User: A lysine on one of the target's helices sits among several side chains of my nanobody. The target is a dinitrogenase iron-molybdenum cofactor biosynthesis domain-containing protein from Ruminiclostridium, possibly just one domain of it.

Target: MGQRVAVASSDGVNIDLHFARASSFYIYDINEDGFEYIENRKQRAANKHDEDGFAGTLKLIEDCRSIIVGQIGMGALSFVNKKGFRVFEAPYSVSEVLKKFVEKNILKEG

Starting nanobody: QVQLAESGGGLVQPGGSLRLSCSASGGTSGILLMGWYRQAPGKQRELVASIVKSIPDITNYADSVKGRFTISRDNVEKRVYLEMNNLKPEDTAVYYCNAWKGLTDYWGQGTQVTVSS

A model of the two together, with the target as the first chain:
Amino acid sequence: MGQRVAVASSDGVNIDLHFARASSFYIYDINEDGFEYIENRKQRAANKHDEDGFAGTLKLIEDCRSIIVGQIGMGALSFVNKKGFRVFEAPYSVSEVLKKFVEKNILKEG
Amino acid sequence: QVQLAESGGGLVQPGGSLRLSCSASGGTSGILLMGWYRQAPGKQRELVASIVKSIPDITNYADSVKGRFTISRDNVEKRVYLEMNNLKPEDTAVYYCNAWKGLTDYWGQGTQVTVSS
Repeated sequence: MGQRVAVASSDGVNIDLHFARASSFYIYDINEDGFEYIENRKQRAANKHDEDGFAGTLKLIEDCRSIIVGQIGMGALSFVNKKGFRVFEAPYSVSEVLKKFVEKNILKEG
Repeated sequence: QVQLAESGGGLVQPGGSLRLSCSASGGTSGILLMGWYRQAPGKQRELVASIVKSIPDITNYADSVKGRFTISRDNVEKRVYLEMNNLKPEDTAVYYCNAWKGLTDYWGQGTQVTVSS
């Protein structure tokens, strides 16, 4: 059974957005055999340096178990982890990162 | 260029334990994942365990070793460990440390683990 992943990307090609300023997430379902693009979710750009901004971003992707971003600060990382999300900082090609996650079984839990 | 060095392999009886260590040097900033793979003669190299730095660290294991092996890391010394307990003959293999940085996998030279009755 797969997991849903949110990827912070401006163009769907590179994981290039900082969590705190991410206005666009590309959503994938991932399992041991591969990954499937689902949709692109967008939100208004806002100053995201506080917990209200972080919570708003998490609401946008609340159905996702994992979040992949280009950068994330320690405060936001702690906040996101405490809310039960797994966060990965991987500023590379979306397809290459997702392929590696499948290969290394990164998203399998338990 | 990342350089990886394994240690801790050896001969052990079934039911025994070993602790593998991997040290990373040479441009370790930006390593996304580290882990352990193993390869038995005539078989493909397979993932054993992986670890991603996080709070808490995100770990993953092959089904065949879950509950017996534990991967961990040392923040200060840039090391990754594999604690192997309740070893079985089927765990016999060369164990390789792996690091993924950028779009490149880096590999150690491997350390032999032999579990024989």

What surrounds that lysine?

Advisor: It is target K104, against which binder L33 and L47 rest while binder Y37 and N98 form hydrogen bonds to it. Numbering runs sequentially along each chain, without an antibody scheme. All structures and binding changes here are computed predictions rather than measurements.

User: In CDR3, L103 lies against target E96, and D105 forms a salt bridge with target K100 near the like-charged E103. Would L103R/D105Q make the complex more or less stable?

Advisor: Far less stable, by prediction, with no reliable binding arrangement. Losing the salt bridge and the leucine's packing may outweigh any relief from repulsion, though the substitutions cannot be judged separately.

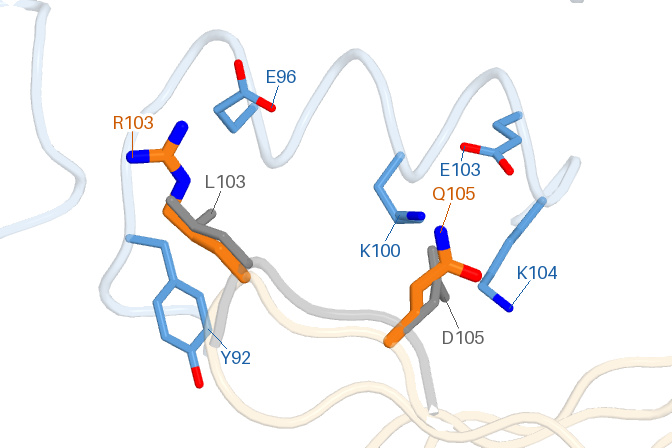
L103R/D105Q is overlaid on the earlier pose near target E96, K100 and E103, with old side chains gray, new ones orange and target residues blue. Each close-up shows one of several predicted models, with close polar atoms joined by dashes; the description keeps to bonds found in a majority of the models.

User: Binder G102 hydrogen-bonds to target Y92 through its backbone, beside the L103 contact with target E96. Does G102L/L103F weaken or strengthen association?

Advisor: It greatly weakens predicted association, and the nanobody cannot be placed with confidence. Enlarging both neighbors may crowd the loop.

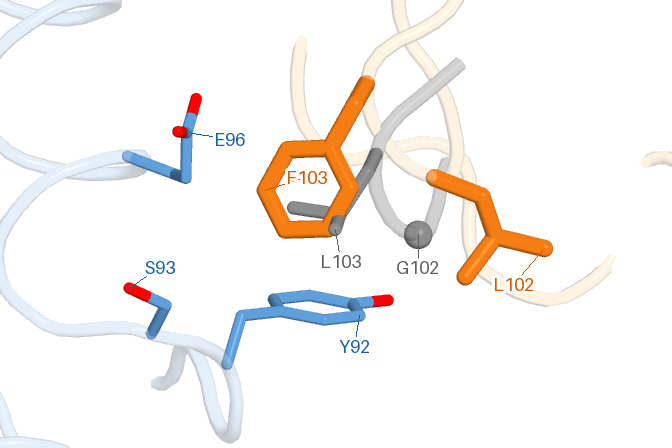
G102L/L103F is shown with target Y92, S93 and E96.

User: Is L103W alone, replacing that leucine against target E96, a gain or a loss?

Advisor: A predicted loss. The tryptophan touches target S93 and E96, binder W100 also reaches E96, and binder S54 bonds to the backbone of target V87. These added contacts do not explain the decline.

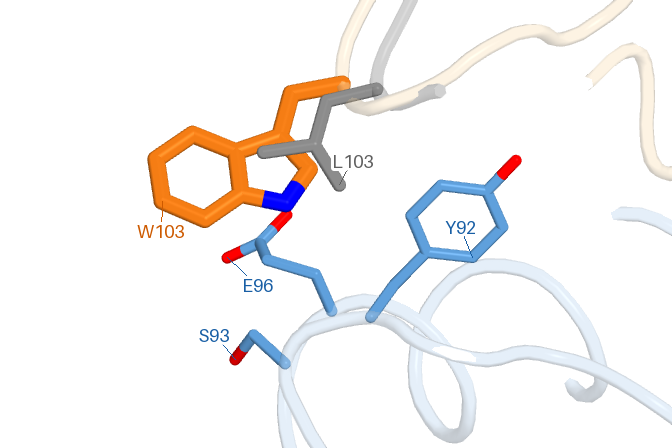
L103W is shown with target Y92, S93 and E96.

User: W100 in CDR3 rests on target V97 and K100. What does W100E do to engagement?

Advisor: Engagement is expected to be much weaker, and no dependable pose emerges. Glutamate could in principle pair with the lysine, but the site probably needs a broad ring covering the valine and the lysine's hydrocarbon stem.

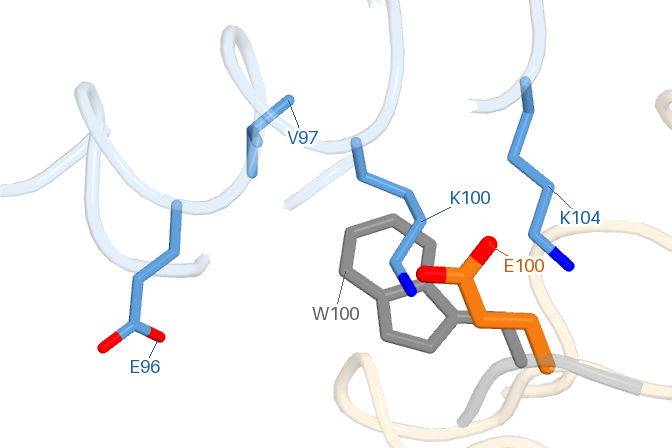
W100E appears beside target E96, V97, K100 and K104.

User: In CDR2, S54 grazes target L77, N81 and V87, while I58 sits against target R86 and F88. Does S54I/I58L sacrifice binding strength?

Advisor: No, predicted strength is about the same. I54 meets target F88 and L58 adds target I106, while contacts with target A90 and L77 disappear. Gains and losses may cancel, and the starting sequence remains the working design.

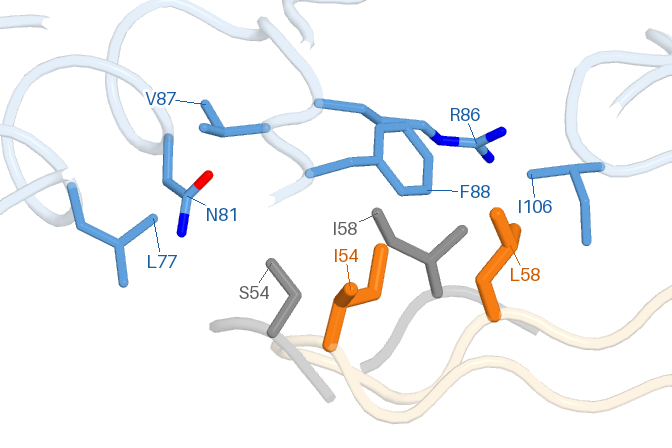
S54I/I58L is shown with target L77, N81, R86, F88 and I106.

User: S50 in CDR2 only brushes target K104 and I106. Would the complex be more or less stable with S50K?

Advisor: Less stable, as modelled. The new lysine bonds to the backbone of target K104 and N105, but the nanobody shifts, and binder Y37 loses its hydrogen bond to K104. The long, charged side chain may fit only by displacing useful contacts.

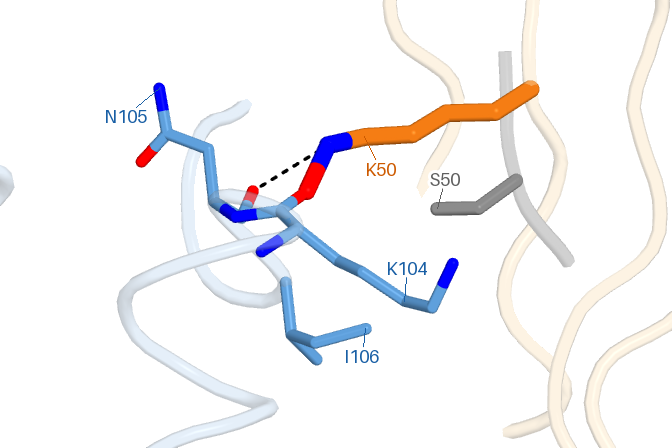
S50K appears beside target K104, N105 and I106.

User: L33 in CDR1 touches target K104 and I106, and V52 in CDR2 touches target F88 and I106. Does L33I/V52I weaken or strengthen association?

Advisor: Neither, by prediction. Both positions keep their partners and I33 adds target F101, but binder L32 leaves target A90 and binder N60 loses its bond to target N105. The nonpolar patch seems to tolerate these similar shapes. This candidate is not carried forward.

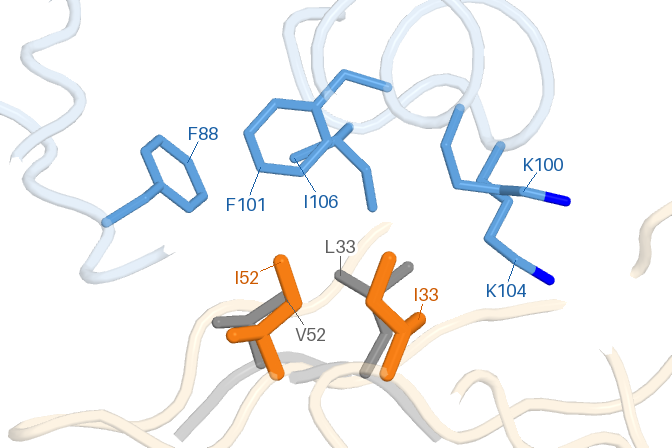
L33I/V52I is shown with target F88, F101, K104 and I106.

User: Is G102I a gain or a loss, given the glycine's backbone bond to target Y92?

Advisor: A large predicted loss, with no trustworthy placement of the binder. Glycine permits backbone angles that isoleucine resists, so the loop may need its flexibility or simply its small size.

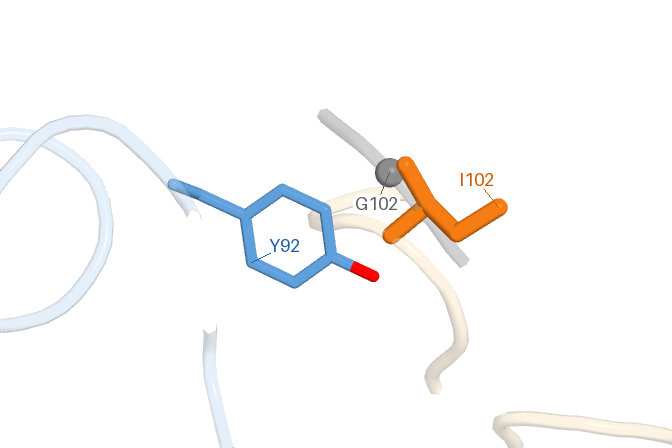
G102I appears beside target Y92.

User: What happens to engagement with V52S, at the valine lying against target F88 and I106?

Advisor: It is predicted to weaken, and the pose becomes uncertain. A small, polar serine probably covers those hydrophobic residues poorly, whereas valine and isoleucine both suit them.

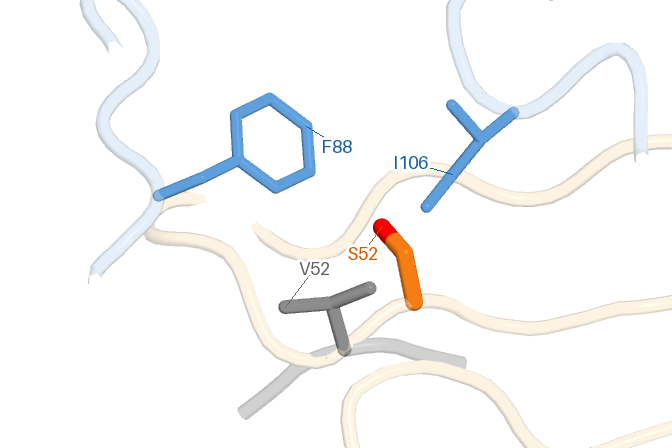
V52S is shown with target F88 and I106.

User: L33F/S54G changes the leucine on target K104 and I106, and the serine skimming target L77, N81 and V87. Does it cost binding strength?

Advisor: No, computed strength holds roughly level. F33 keeps the leucine's partners, G54 makes no lasting contact, and binder W100 reaches target I106. Position 33 apparently has room for a ring, but the working design stays as it is.

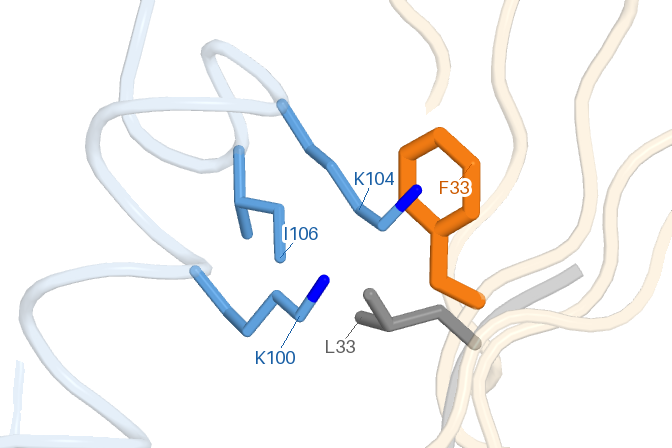
L33F is shown with target K100, K104 and I106.

User: L32 in CDR1 rests on target A90, and binder L103 on target E96. Would L32D/L103W leave the complex more or less stable?

Advisor: Much less stable in the prediction, with no credible pose. L103W alone does less harm on this background, which suggests an added cost from putting a charged aspartate beside the nonpolar alanine.

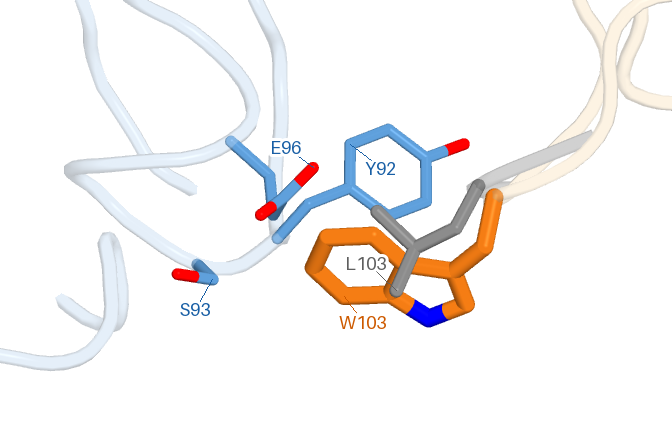
L103W appears beside target Y92, S93 and E96.

User: L33Q/G102L alters the leucine against target K104 and I106, and the glycine bonded to target Y92. Does association weaken or strengthen?

Advisor: Predicted association weakens sharply, leaving the arrangement unresolved. A polar amide on the hydrophobic patch and added bulk in CDR3 are both plausible causes, and this candidate does not separate them.

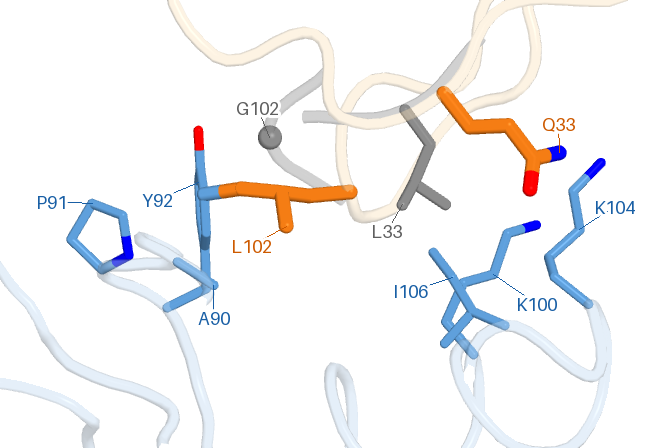
L33Q/G102L is shown with target Y92, K104 and I106.

User: Binder L33 contacts target K104 and I106, and binder I58 contacts target R86 and F88. Is L33I/I58L a gain or a loss?

Advisor: A predicted gain, and it becomes the working design. The old partners remain, while I33 adds target F101 and L58 adds target I106. Binder S54 bonds to the backbone of target V87, and the backbone of binder P56 to target R86. Changing the branching without changing size may improve the fit. Each substitution also appears in an earlier, neutral pair, so neither can take sole credit.

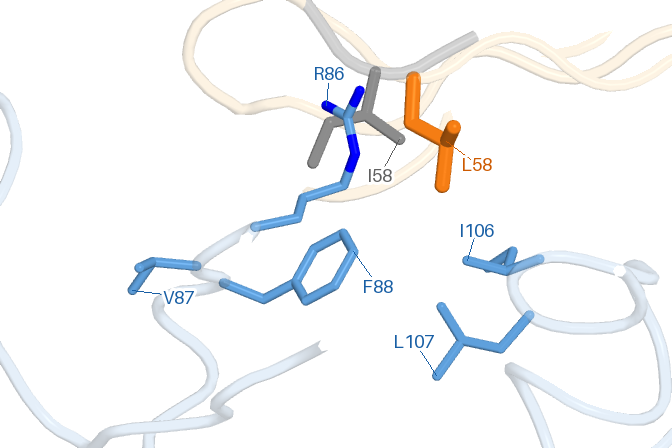
I58L is shown with target R86, F88 and I106.

User: In this working design, G102 makes only glancing contact with target Y92. What does G102L do to engagement?

Advisor: Modelled engagement is weaker. The leucine lies against Y92, and binder K66 gains a salt bridge with target E109, but binder L103 loses target E96. Bulk here probably distorts the loop, consistent with the other replacements of this glycine.

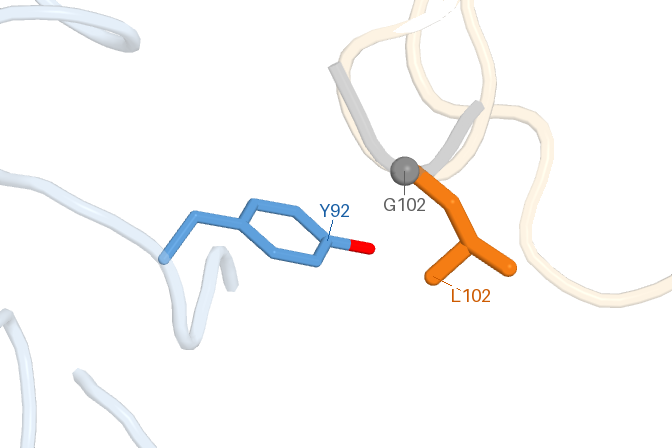
G102L appears beside target Y92.

User: N98 in CDR3 hydrogen-bonds to target K104. Does N98T sacrifice strength?

Advisor: No, predicted strength is essentially preserved. Threonine scarcely reaches K104, and binder D105 loses its salt bridge to that lysine. These polar links may contribute little overall, perhaps because water can replace them. The working design keeps N98.

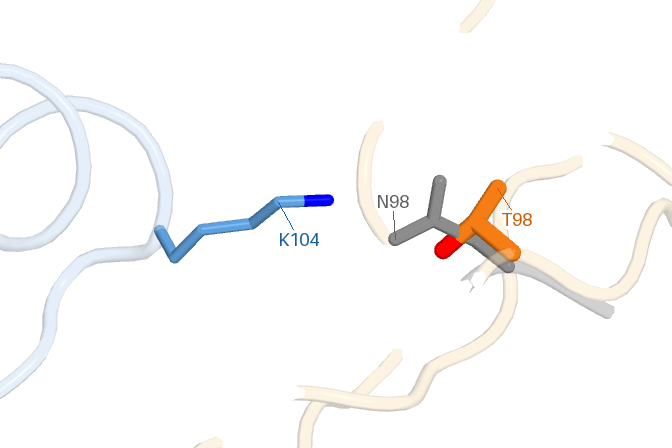
N98T is shown with target K104.

User: Binder L58 now spans target R86, F88 and I106. Would L58P make the complex more or less stable?

Advisor: Less stable, as computed. Proline retains only F88, and binder P56 loses its backbone bond to target R86. The compact ring probably lacks the reach of leucine or isoleucine and may also bend CDR2.

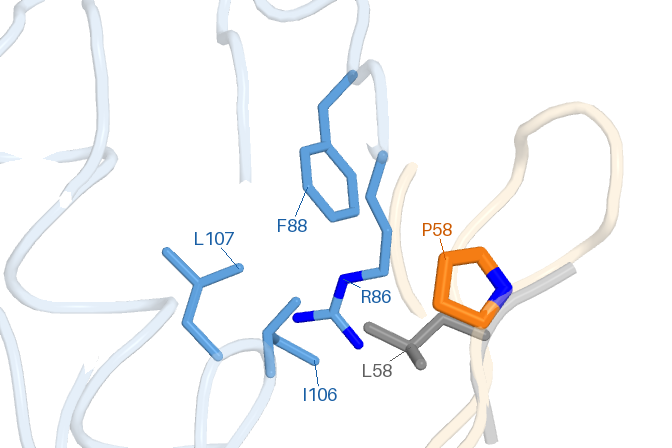
L58P appears beside target R86, F88 and I106.

User: Binder L103 now touches target Y92 as well as E96. On this background, does L103W weaken or strengthen association?

Advisor: It strengthens predicted association and joins the working design. The tryptophan rests on target Y92, binder G30 regains a backbone bond to that tyrosine, binder I33 reaches target K100, and binder S54 bonds to target R86. In the starting design, the same substitution lands on target S93 and E96 and fares worse. L33I/I58L may seat the nanobody so that the aromatic rings can meet.

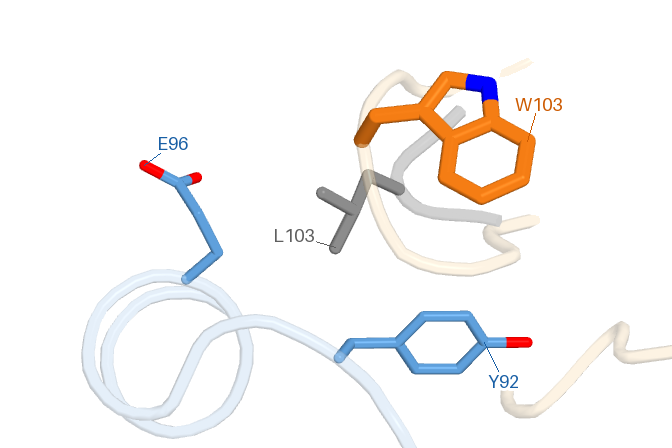
L103W is shown with target Y92 and E96.

User: K101 in CDR3 hardly reaches target Y92. Is K101P a gain or a loss?

Advisor: A gain in predicted binding, so it is carried forward. The proline's backbone hydrogen-bonds to Y92. Binder L32 trades target F101 for Y92, while binder G30 loses its bond there. Proline may hold the loop in a shape that presents its carbonyl to the tyrosine.

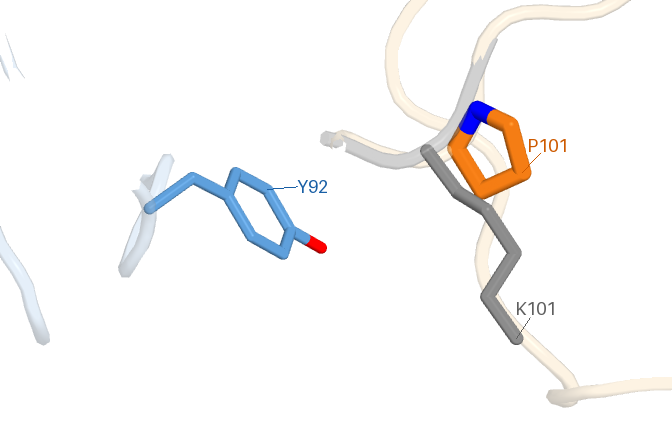
K101P appears beside target Y92.

User: P56 in CDR2 bonds through its backbone to target R86. What follows for engagement from P56A?

Advisor: Weaker engagement is expected. Alanine has no persistent target contact. Binder S54 loses its bond to target R86, and binder I55 touches target N81 but no longer hydrogen-bonds to it. Proline's rigidity probably helps align its neighbors, and it stays.

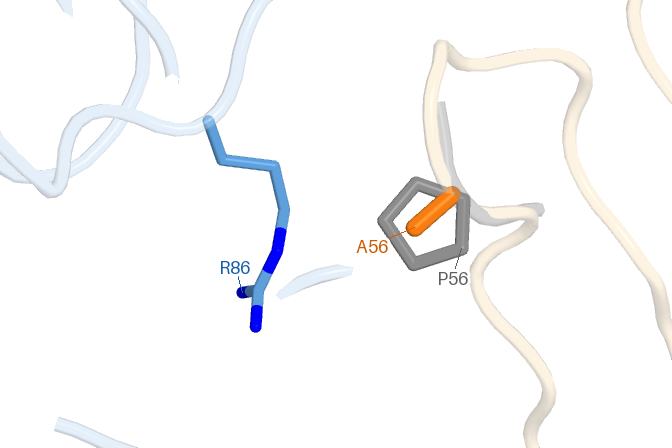
P56A is shown with target R86.

User: Which design comes out best overall?

Advisor: The one carrying L33I/I58L/K101P/L103W. Its predicted binding is far better than the starting nanobody's, and its interface is modelled with confidence.

Final nanobody: QVQLAESGGGLVQPGGSLRLSCSASGGTSGILIMGWYRQAPGKQRELVASIVKSIPDLTNYADSVKGRFTISRDNVEKRVYLEMNNLKPEDTAVYYCNAWPGWTDYWGQGTQVTVSS

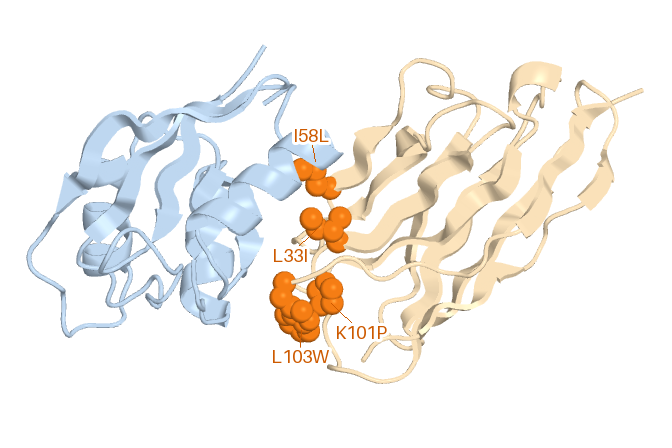
The whole final complex shows the target in pale blue and the binder in pale orange, with the L33I/I58L/K101P/L103W side chains as orange spheres.

User: What does this target want from a binder?

Advisor: The predictions favor hydrophobic side chains at binder positions 33, 52 and 58, covering target F88, F101 and I106. Isoleucine, valine and leucine, respectively, make the best combination tried. Nearby, binder P56 appears to organize the hydrogen bonds from CDR2 to target N81 and R86.

In CDR3, they favor W100 over target V97 and K100, followed by a rigid P101, a small G102 and an aromatic W103, with P101 and W103 meeting target Y92. That last tryptophan helps only in the background containing L33I/I58L. Target K104 stays surrounded by binder I33, Y37, L47, N98 and D105, although the N98 hydrogen bond seems dispensable.

The predictions argue against bulk at binder position 102, glutamate at 100, lysine at 50, serine at 52, alanine at 56 and proline at 58. L32D, L33Q and L103R/D105Q also look unfavorable, on the weaker evidence of paired substitutions. Extra contacts alone are no guarantee of better predicted binding: this surface seems to reward close nonpolar fit and loops that keep their shape.